# Substitutions in a minibinder against a DUF2116 family Zn-ribbon protein

The target is a DUF2116 family Zn-ribbon domain-containing protein from a Flavobacteriaceae bacterium, possibly represented here by a single domain. The site spans a helical surface bearing basic and aromatic side chains, a neighbouring loop and several strands.

Target sequence: MIQFCVQCEQELRGRIDKRFCSDSCRTQYHNEANRTRNQRFNHFHRQLKRNYAILKTFVRKGKSKVHLRELWLLGFDSTKVTGVKLAKTEKIIFELYDLTYRISDKNQIEFEKTSLTKSQLWPSNYSKKI

Starting binder, 88 residues: MSLKEILIQMIRNIVDTGGAYFGININVLITIVEKLLNNGSGEDLAEELLDALRQLEREAVDEEEREYFREKREQLERIYREARRRRQ

A model of the two together, with the target as the first chain:
């Protein structure tokens, strides 16, 4: 029985269970199987970076609260965060890299005090402490 | 956009990334839904998360991933079924 490389379709020699002619073909095959997933992930990752840059401008100005409408006008997408957790008070806490915040009934992002303290630029802001 | 609508869209974002959405833990979402259901709300979120898990299970790239999403779907189904029983 003649076997062919799954990726490039060249004839294979050797063991009957050999599937790829090279590590390159094996890697390419797996990369292509996940291509759509990677494209969707990269799209969301770009929006995450934009959201972070937007929120950091308000945090650096010392704002503890910002209305979602202000953020949306700047291109903020409130559906994209790096994490979600449930506080002991059963409030939903959103995480966006090193920022943590909640969304109030008044449609405001309210930064958690930890985000404001950890984001302060006085000399303890070394990467290992984040 | 309300907090519920944001959470629903976040669930849909998980589907769009094949479960690889950066930092969102399906276990946390299940816990949030469980808490809401125990408080008499959250049926819309539960149904959306179940639909998402079903789709992730169908589209899984290998058996390990399929088994993971199956286990999470079955877990959420038990939680939802129990919550509905308590309301009767």
């Amino acid at each position: 029985m003649i076997q062919f490389c799954v990726q490039c379709e060249q004839e294979l020699r050797g063991r009957i269970d050999k599937r790829f002619c090279s590590d390159s073909c094996r890697t390419q095959y797996h990369n292509e199987a996940n291509r759509t997933r990677n494209q969707r992930f990269n799209h969301f990752h770009r929006q995450l970076k934009r959201n972070y840059a937007i929120l950091k401008t308000f945090v650096r100005k010392g704002k503890s609260k910002v209305h979602l409408r202000e953020l949306w006008l700047l291109g903020f997408d409130s559906t994209k965060v790096t994490g979600v957790k449930l506080a002991k008070t059963e409030k939903i806490i959103f995480e966006l890299y090193d920022l943590t915040y909640r969304i109030s009934d008044k449609n405001q992002i309210e930064f958690e005090k930890t985000s404001l303290t950890k984001s302060q630029l006085w000399p303890s802001n070394y990467s290992k402490k984040i | 956009m309300s907090l519920k609508e944001i959470l629903i869209q976040m669930i849909r974002n998980i589907v769009d990334t094949g479960g690889a959405y950066f930092g969102i833990n399906i276990n946390v979402l299940i816990t949030i839904v469980e808490k809401l259901l125990n408080n008499g709300s959250g049926e819309d979120l539960a149904e959306e998360l179940l639909d998402a898990l079903r789709q992730l299970e169908r589209e899984a790239v290998d058996e390990e991933e399929r088994e993971y999403f199956r286990e999470k779907r079955e877990q959420l189904e038990r939680i939802y079924r129990e919550a509905r029983r308590r309301r009767q």

All structures and binding effects described here are computed, not measured.

Initially, binder helix 1 lies against target F44, S78, T79, V81 and F94, while helix 2 covers strand residues including target V84, L86 and I92. Binder E65 forms a salt bridge with target R37. Each step is made from, and compared with, the best design so far.

## Step 1: I6N + D16W

Relative to the starting design, I6N + D16W seems to leave predicted complex formation about the same. In helix 1, N6 adds hydrogen bonds to target S78, perhaps only repaying the cost of shedding water. W16 trades target F44 for contact with R40 and H43, keeping its backbone hydrogen bond to R40. Neither substitution is kept.

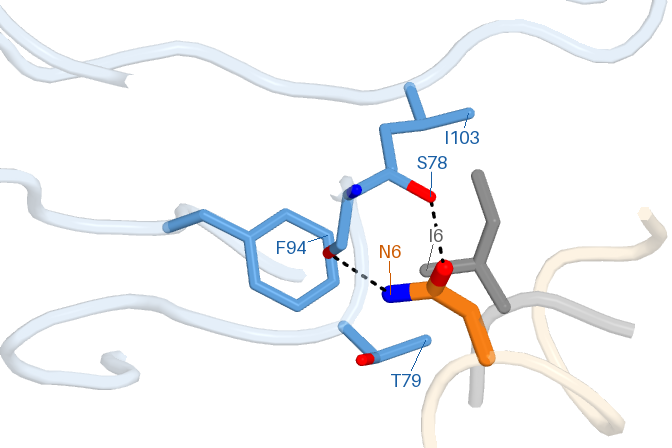
I6N beside target S78, T79 and F94, with the old side chain gray, the new one orange and target residues blue. Dashes in these pictures mark polar contacts in a single prediction; some don't hold up in repeat predictions, and the text doesn't count them.

## Step 2: L7F + Y21M

Predicted binding after L7F + Y21M is reduced. Binder residue 7, in helix 1, shifts from target F94 to V84 and I92. Loop residue M21 touches target F44 but loses tyrosine's hydrogen bond to the target V81 backbone. Either change could be responsible, and both are dropped.

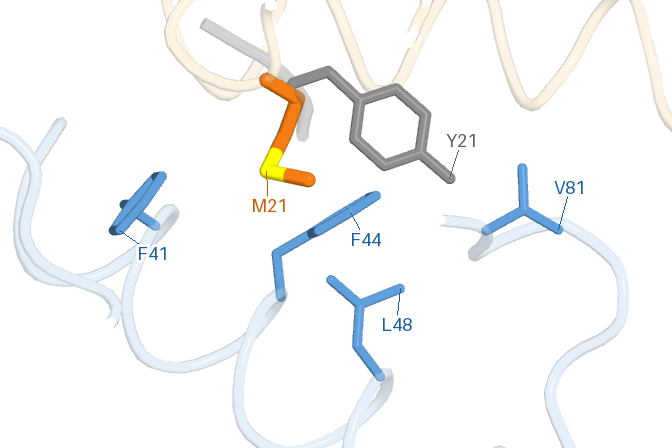
Y21M near target F41, F44, L48 and V81, with the old binder laid onto the new pose.

## Step 3: Q9E + I32L

Q9E + I32L is computed to destabilize binding and is discarded. E9 in helix 1 still meets target T79, and L32 in helix 2 still meets target L86 and I92. The contacts do not explain the loss, though the added charge or altered branching may matter.

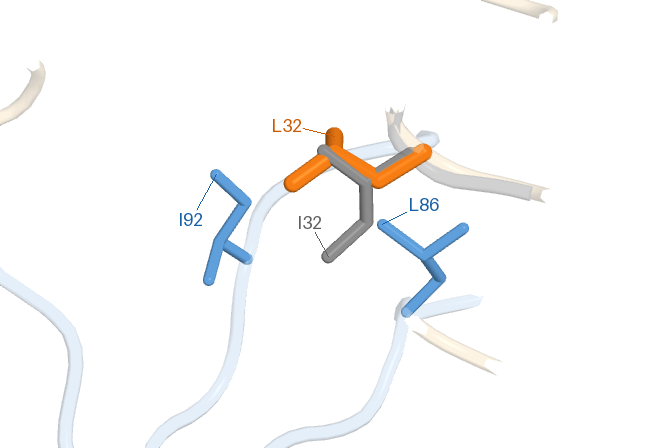
I32L beside target L86 and I92, with the old binder laid onto the new pose.

## Step 4: I6A + G23P

Once I6A + G23P is in the sequence, predicted affinity is far lower. Binder I6 originally rests against target S78, and G23 grazes target T82 and G83, but the variant cannot be placed reliably. Proline may distort helix 2, while alanine offers less nonpolar surface. The pair is rejected.

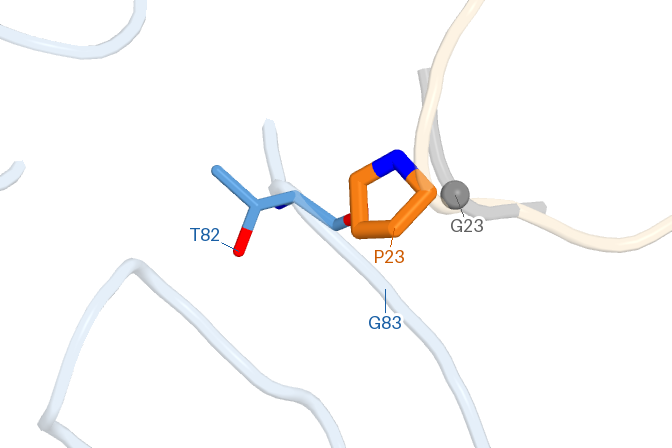
G23P near target T82 and G83.

## Step 5: T17Y + I32E

The T17Y + I32E substitutions greatly reduce modelled affinity and are not kept. Y17 in helix 1 retains target F44 and adds R40, while binder Y21 loses its hydrogen bond to target V81. E32 keeps target L86 but loses I92. A carboxylate on this nonpolar patch is plausibly costly.

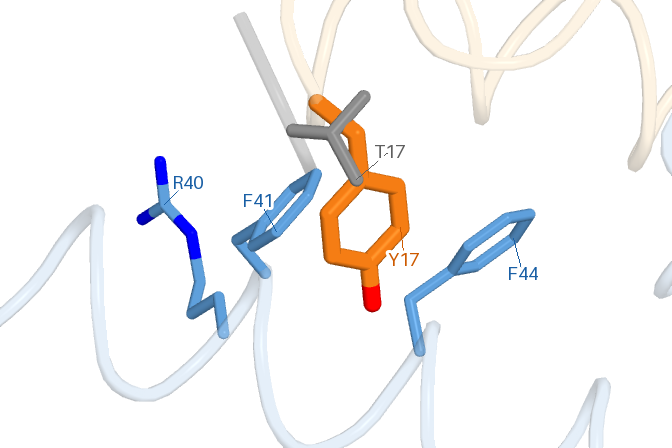
T17Y beside target R40, F41 and F44.

## Step 6: D16H + V28A

D16H + V28A in the binder is expected to raise affinity. H16 keeps the backbone hydrogen bond to target R40 and now leans on that arginine instead of F44. In helix 2, the smaller A28 meets target V84 instead of K85. Binder L3, I6 and I32 gain contacts with target I92, F94 and V84, respectively, suggesting a closer fit against the strands. Both substitutions are carried forward, their separate contributions unresolved.

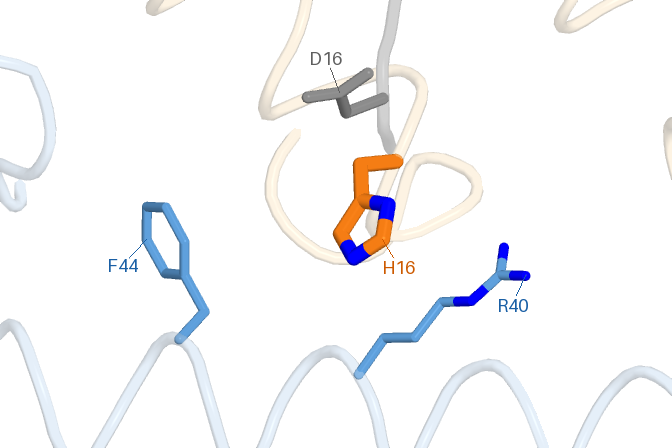
D16H beside target R40 and F44.

## Step 7: G18W + V61W

Relative to the best design so far, G18W + V61W is predicted to disfavor complex formation. Both positions lie in binder loops. W18 reaches target T36, R37 and R40, where glycine only skims R37. W61 touches target H30 but gives up a backbone hydrogen bond to it and contacts with A33 and R37. The large rings may fit poorly, and neither is retained.

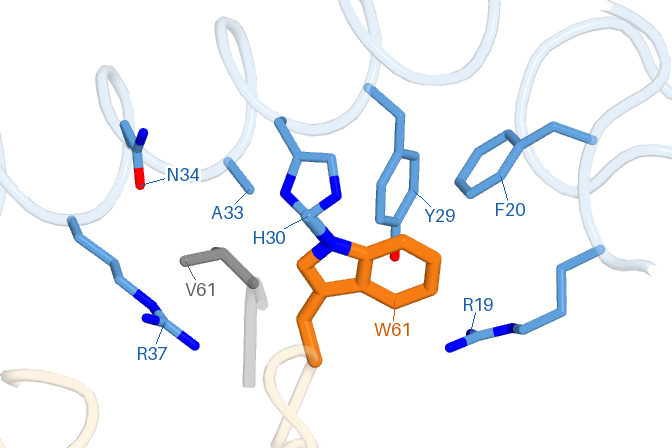
V61W near target H30, A33 and R37.

## Step 8: R58Q + A60S

Computed binding after R58Q + A60S is essentially unchanged, and the pair is not adopted. R58 in helix 3 and loop residue A60 lie at the fringe, near target R19, and neither replacement makes a lasting contact. Binder V61 loses its hydrogen bond to target H30 and its contact with R37, suggesting that these are dispensable.

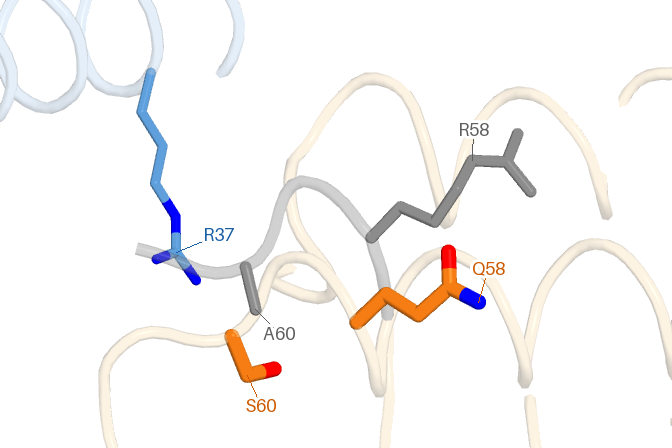
A60S and R58Q with target R37.

## Step 9: G18W + A60K

The predicted verdict on G18W + A60K is destabilizing, so it is set aside. The original loop residues brush target R37, whereas neither replacement engages the target steadily. Binder L3, I6 and H16 lose the contacts gained in step 6. This second setback with W18 hints that the loop prefers glycine, although lysine near an arginine could also contribute.

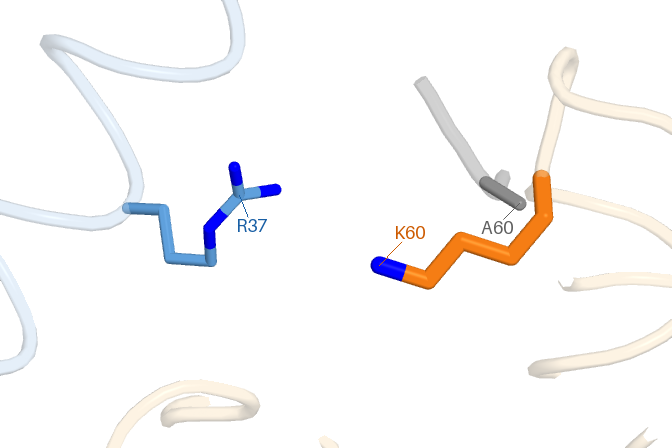
A60K with target R37.

## Step 10: I32D + V61K

With I32D + V61K in place, affinity is expected to be far lower. Beforehand, binder I32 touches target V84, and V61 touches target A33 and R37; afterwards, no dependable binding arrangement emerges. Aspartate would bring charge to a nonpolar patch, and lysine could be repelled by the arginine. Both are dropped.

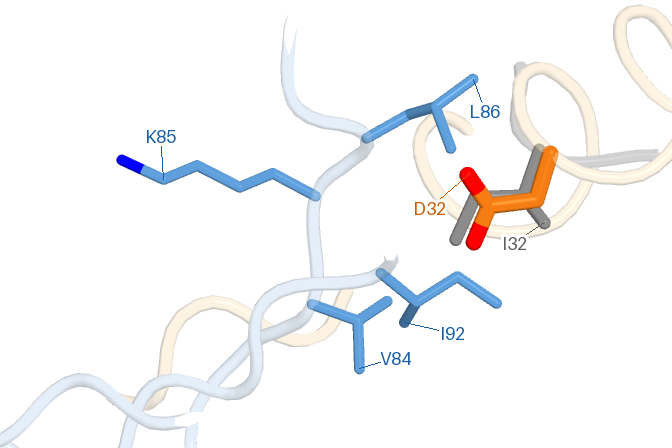
I32D near target V84, L86 and I92, with the variant laid onto the earlier design's pose.

## Step 11: Q9I + R66L

The Q9I + R66L substitutions reduce predicted affinity and are discarded. L66 removes a positive charge in helix 4 close to target R19, and I9 preserves contact with target T79. However, binder N13 loses a hydrogen bond to T79, and binder H16 no longer lies against target R40. These losses may outweigh any relief of repulsion.

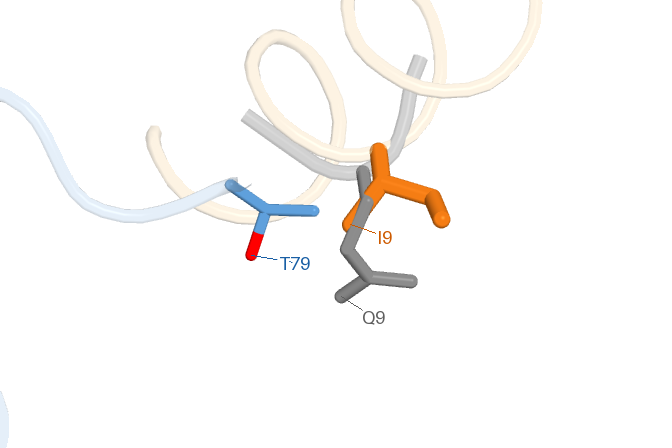
Q9I beside target T79.

## Step 12: M10L + I32A

M10L + I32A is expected to lower affinity sharply. L10 in helix 1 retains methionine's partners, target T79, V81 and F94, though binder N13 loses a hydrogen bond to T79. A32 loses target V84 and scarcely reaches L86 and I92, probably leaving the patch underfilled. The pair is rejected.

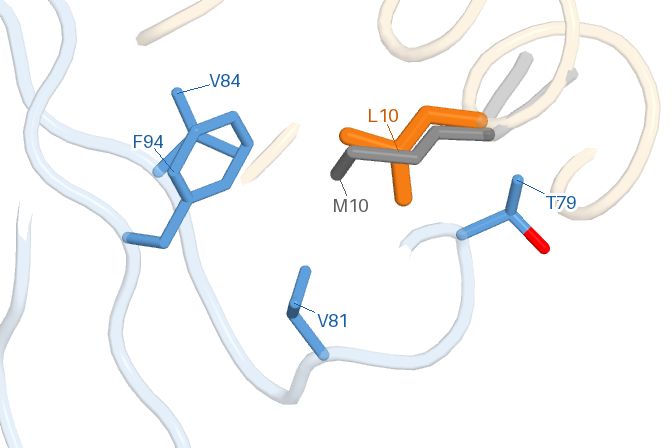
M10L among target T79, V81, V84 and F94.

## Step 13: E65Q + R66K

Against the best design so far, E65Q + R66K seems to leave modelled complex formation unaffected. In helix 4, Q65 forfeits the salt bridge to target R37, while K66 no longer sits close to target R19. Either the bridge contributes little or reduced repulsion offsets its loss. Neither substitution is adopted.

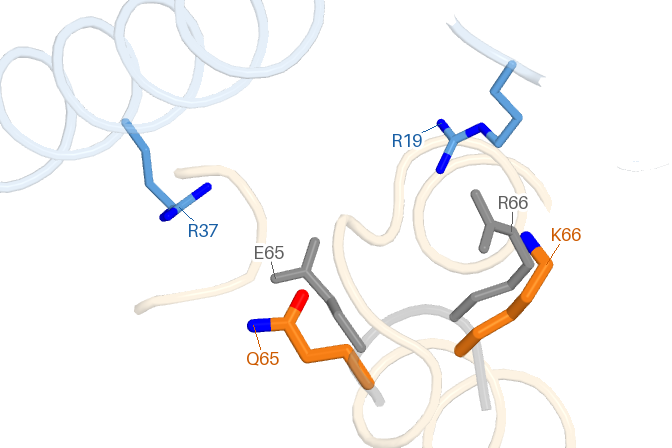
E65Q and R66K with target R19 and R37.

## Step 14: M1Q + E59D

Binding after M1Q + E59D is predicted to fall. The binder's first residue loses target T79, and residue 59 in helix 3 loses a marginal contact with target R37. The binder also sits differently on the target, which makes a local cause hard to assign. Both substitutions are dropped.

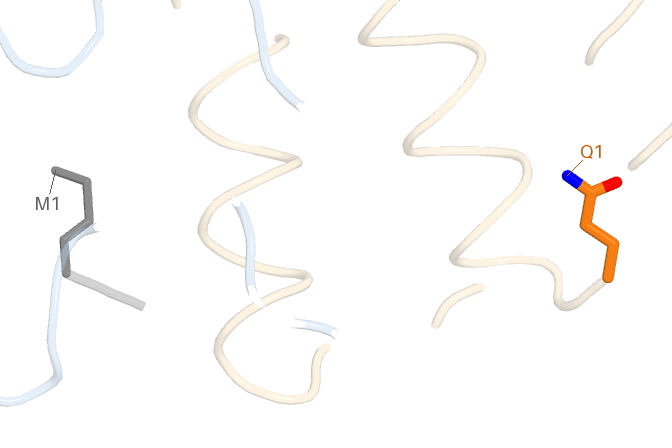
M1Q with the old binder laid onto the new pose and no target residue near enough to draw.

## Step 15: N13Y + Y21F

N13Y + Y21F is modelled as destabilizing for binding and is not kept. Y13 in helix 1 touches target F44 and K80 but lacks asparagine's hydrogen bonds to the backbone and side chain of target T79. F21 keeps target F44 and adds L48. The new nonpolar contacts apparently fail to compensate for the lost polar ones.

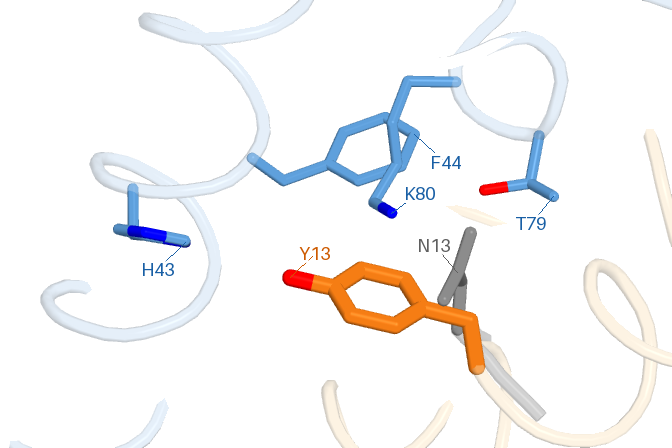
N13Y near target F44, T79 and K80.

## Step 16: T17K + Y21I

Once T17K + Y21I is introduced, computed affinity is lower. Both binder positions lose target F44: K17 finds no stable partner, and I21 moves to target R37. Binder N13 also loses F44 and its hydrogen bond to the target T79 backbone. Uncovering the aromatic ring may explain the decline, and the pair is discarded.

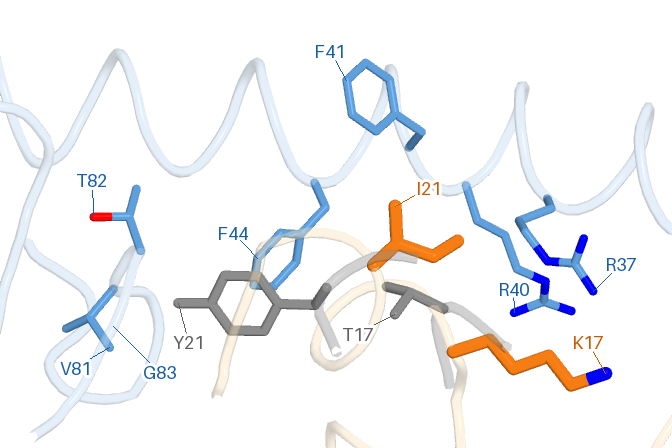
T17K and Y21I near target R37, R40, F41 and F44.

## Step 17: I24A + A28G

The I24A + A28G substitutions enhance predicted affinity. In helix 2, residue 24 remains in only light contact around target T82 and G83, and G28 merely skims target V84, on which alanine rests. The gains appear at their neighbours: binder N25 hydrogen-bonds to the target T82 backbone and meets G83, while binder T31 reaches target L86. Smaller side chains may let the helix settle closer. Both substitutions are carried forward.

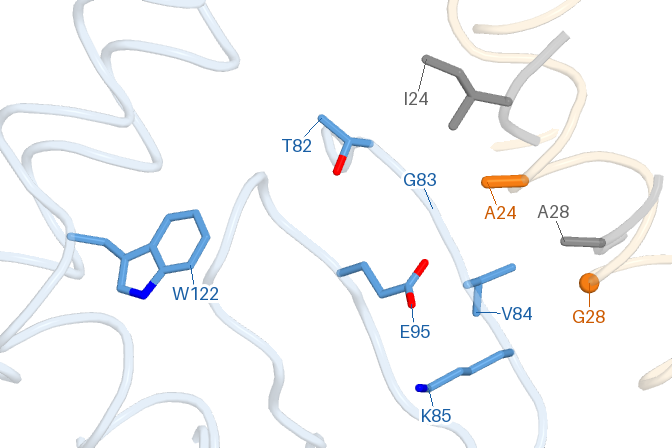
I24A and A28G near target T82, G83, V84, K85 and E95.

## Step 18: I32A + K35N

I32A + K35N in helix 2 is expected to lower affinity greatly. Binder I32 now spans target V84, L86 and I92, whereas alanine reaches only I92. N35 keeps target L86 but exchanges the salt bridge with target E90 for a hydrogen bond to its backbone. Lost nonpolar burial and lost charge pairing may both count. Neither substitution is retained.

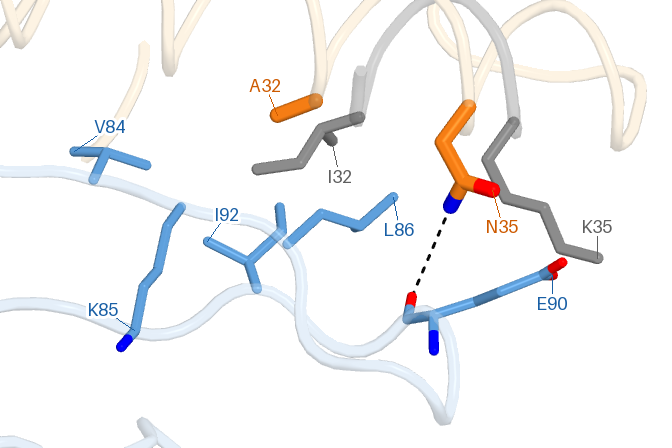
K35N and I32A beside target V84, L86, E90 and I92.

## Step 19: L3A + Y21K

Relative to the best design so far, L3A + Y21K strongly disfavors predicted complex formation and is rejected. A3 in helix 1 still touches target I92 and F94. Binder Y21 by now nestles among target F41, F44, L48 and T82, of which lysine keeps only F41. A flexible, charged chain is probably a poor replacement for the ring there.

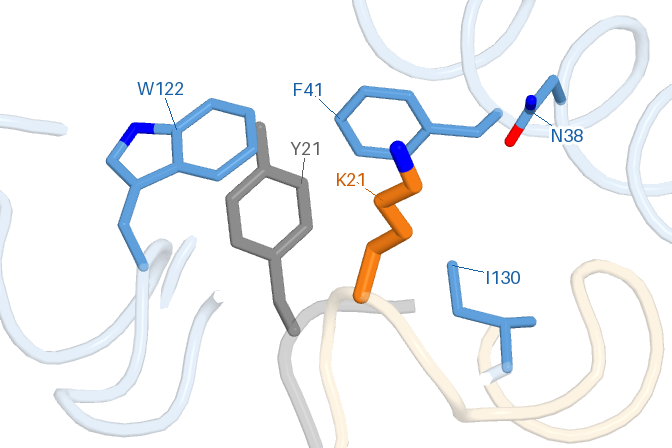
Y21K with target N38, F41, W122 and I130, with the old binder laid onto the new pose.

## Final design: D16H + I24A + V28G

The best design overall comes from step 17, with position 28 having passed through alanine to glycine. Its predicted binding is far better than that of the starting design, and its interface is modelled with confidence.

Final binder: MSLKEILIQMIRNIVHTGGAYFGANINGLITIVEKLLNNGSGEDLAEELLDALRQLEREAVDEEEREYFREKREQLERIYREARRRRQ

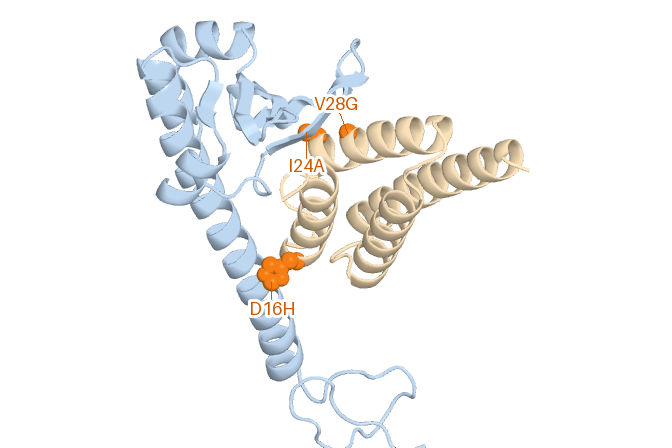
The whole final complex, with the target pale blue, the binder pale orange and side chains that differ from the start as orange spheres.

## What the target wants from a binder

Because every step changes two residues, preferences at single positions are inferences. The predictions favor nonpolar coverage of the strands, with binder L3, I6 and M10 around target F94, and binder I32 across target V84, L86 and I92. Position 32 gives the most consistent signal: every variant with alanine or an acid there fares far worse, and even the leucine variant declines. Nearby, small residues at binder positions 24 and 28 are favored, apparently bringing helix 2 closer to the strands.

On the helical surface, the predictions favor binder Y21 and T17 against target F44, with binder H16 beside target R40. The favored polar contacts are the hydrogen bonds from binder N13 to target T79 and from binder N25 to the target T82 backbone, together with the salt bridge from binder K35 to target E90. Binder positions 58 and 65 appear more tolerant.

The predictions argue against charge or a short side chain at binder position 32, replacement of the tyrosine at 21, a bulky ring at 13 or 18, and proline at 23. Extra contacts from a larger side chain do not by themselves signal better predicted binding.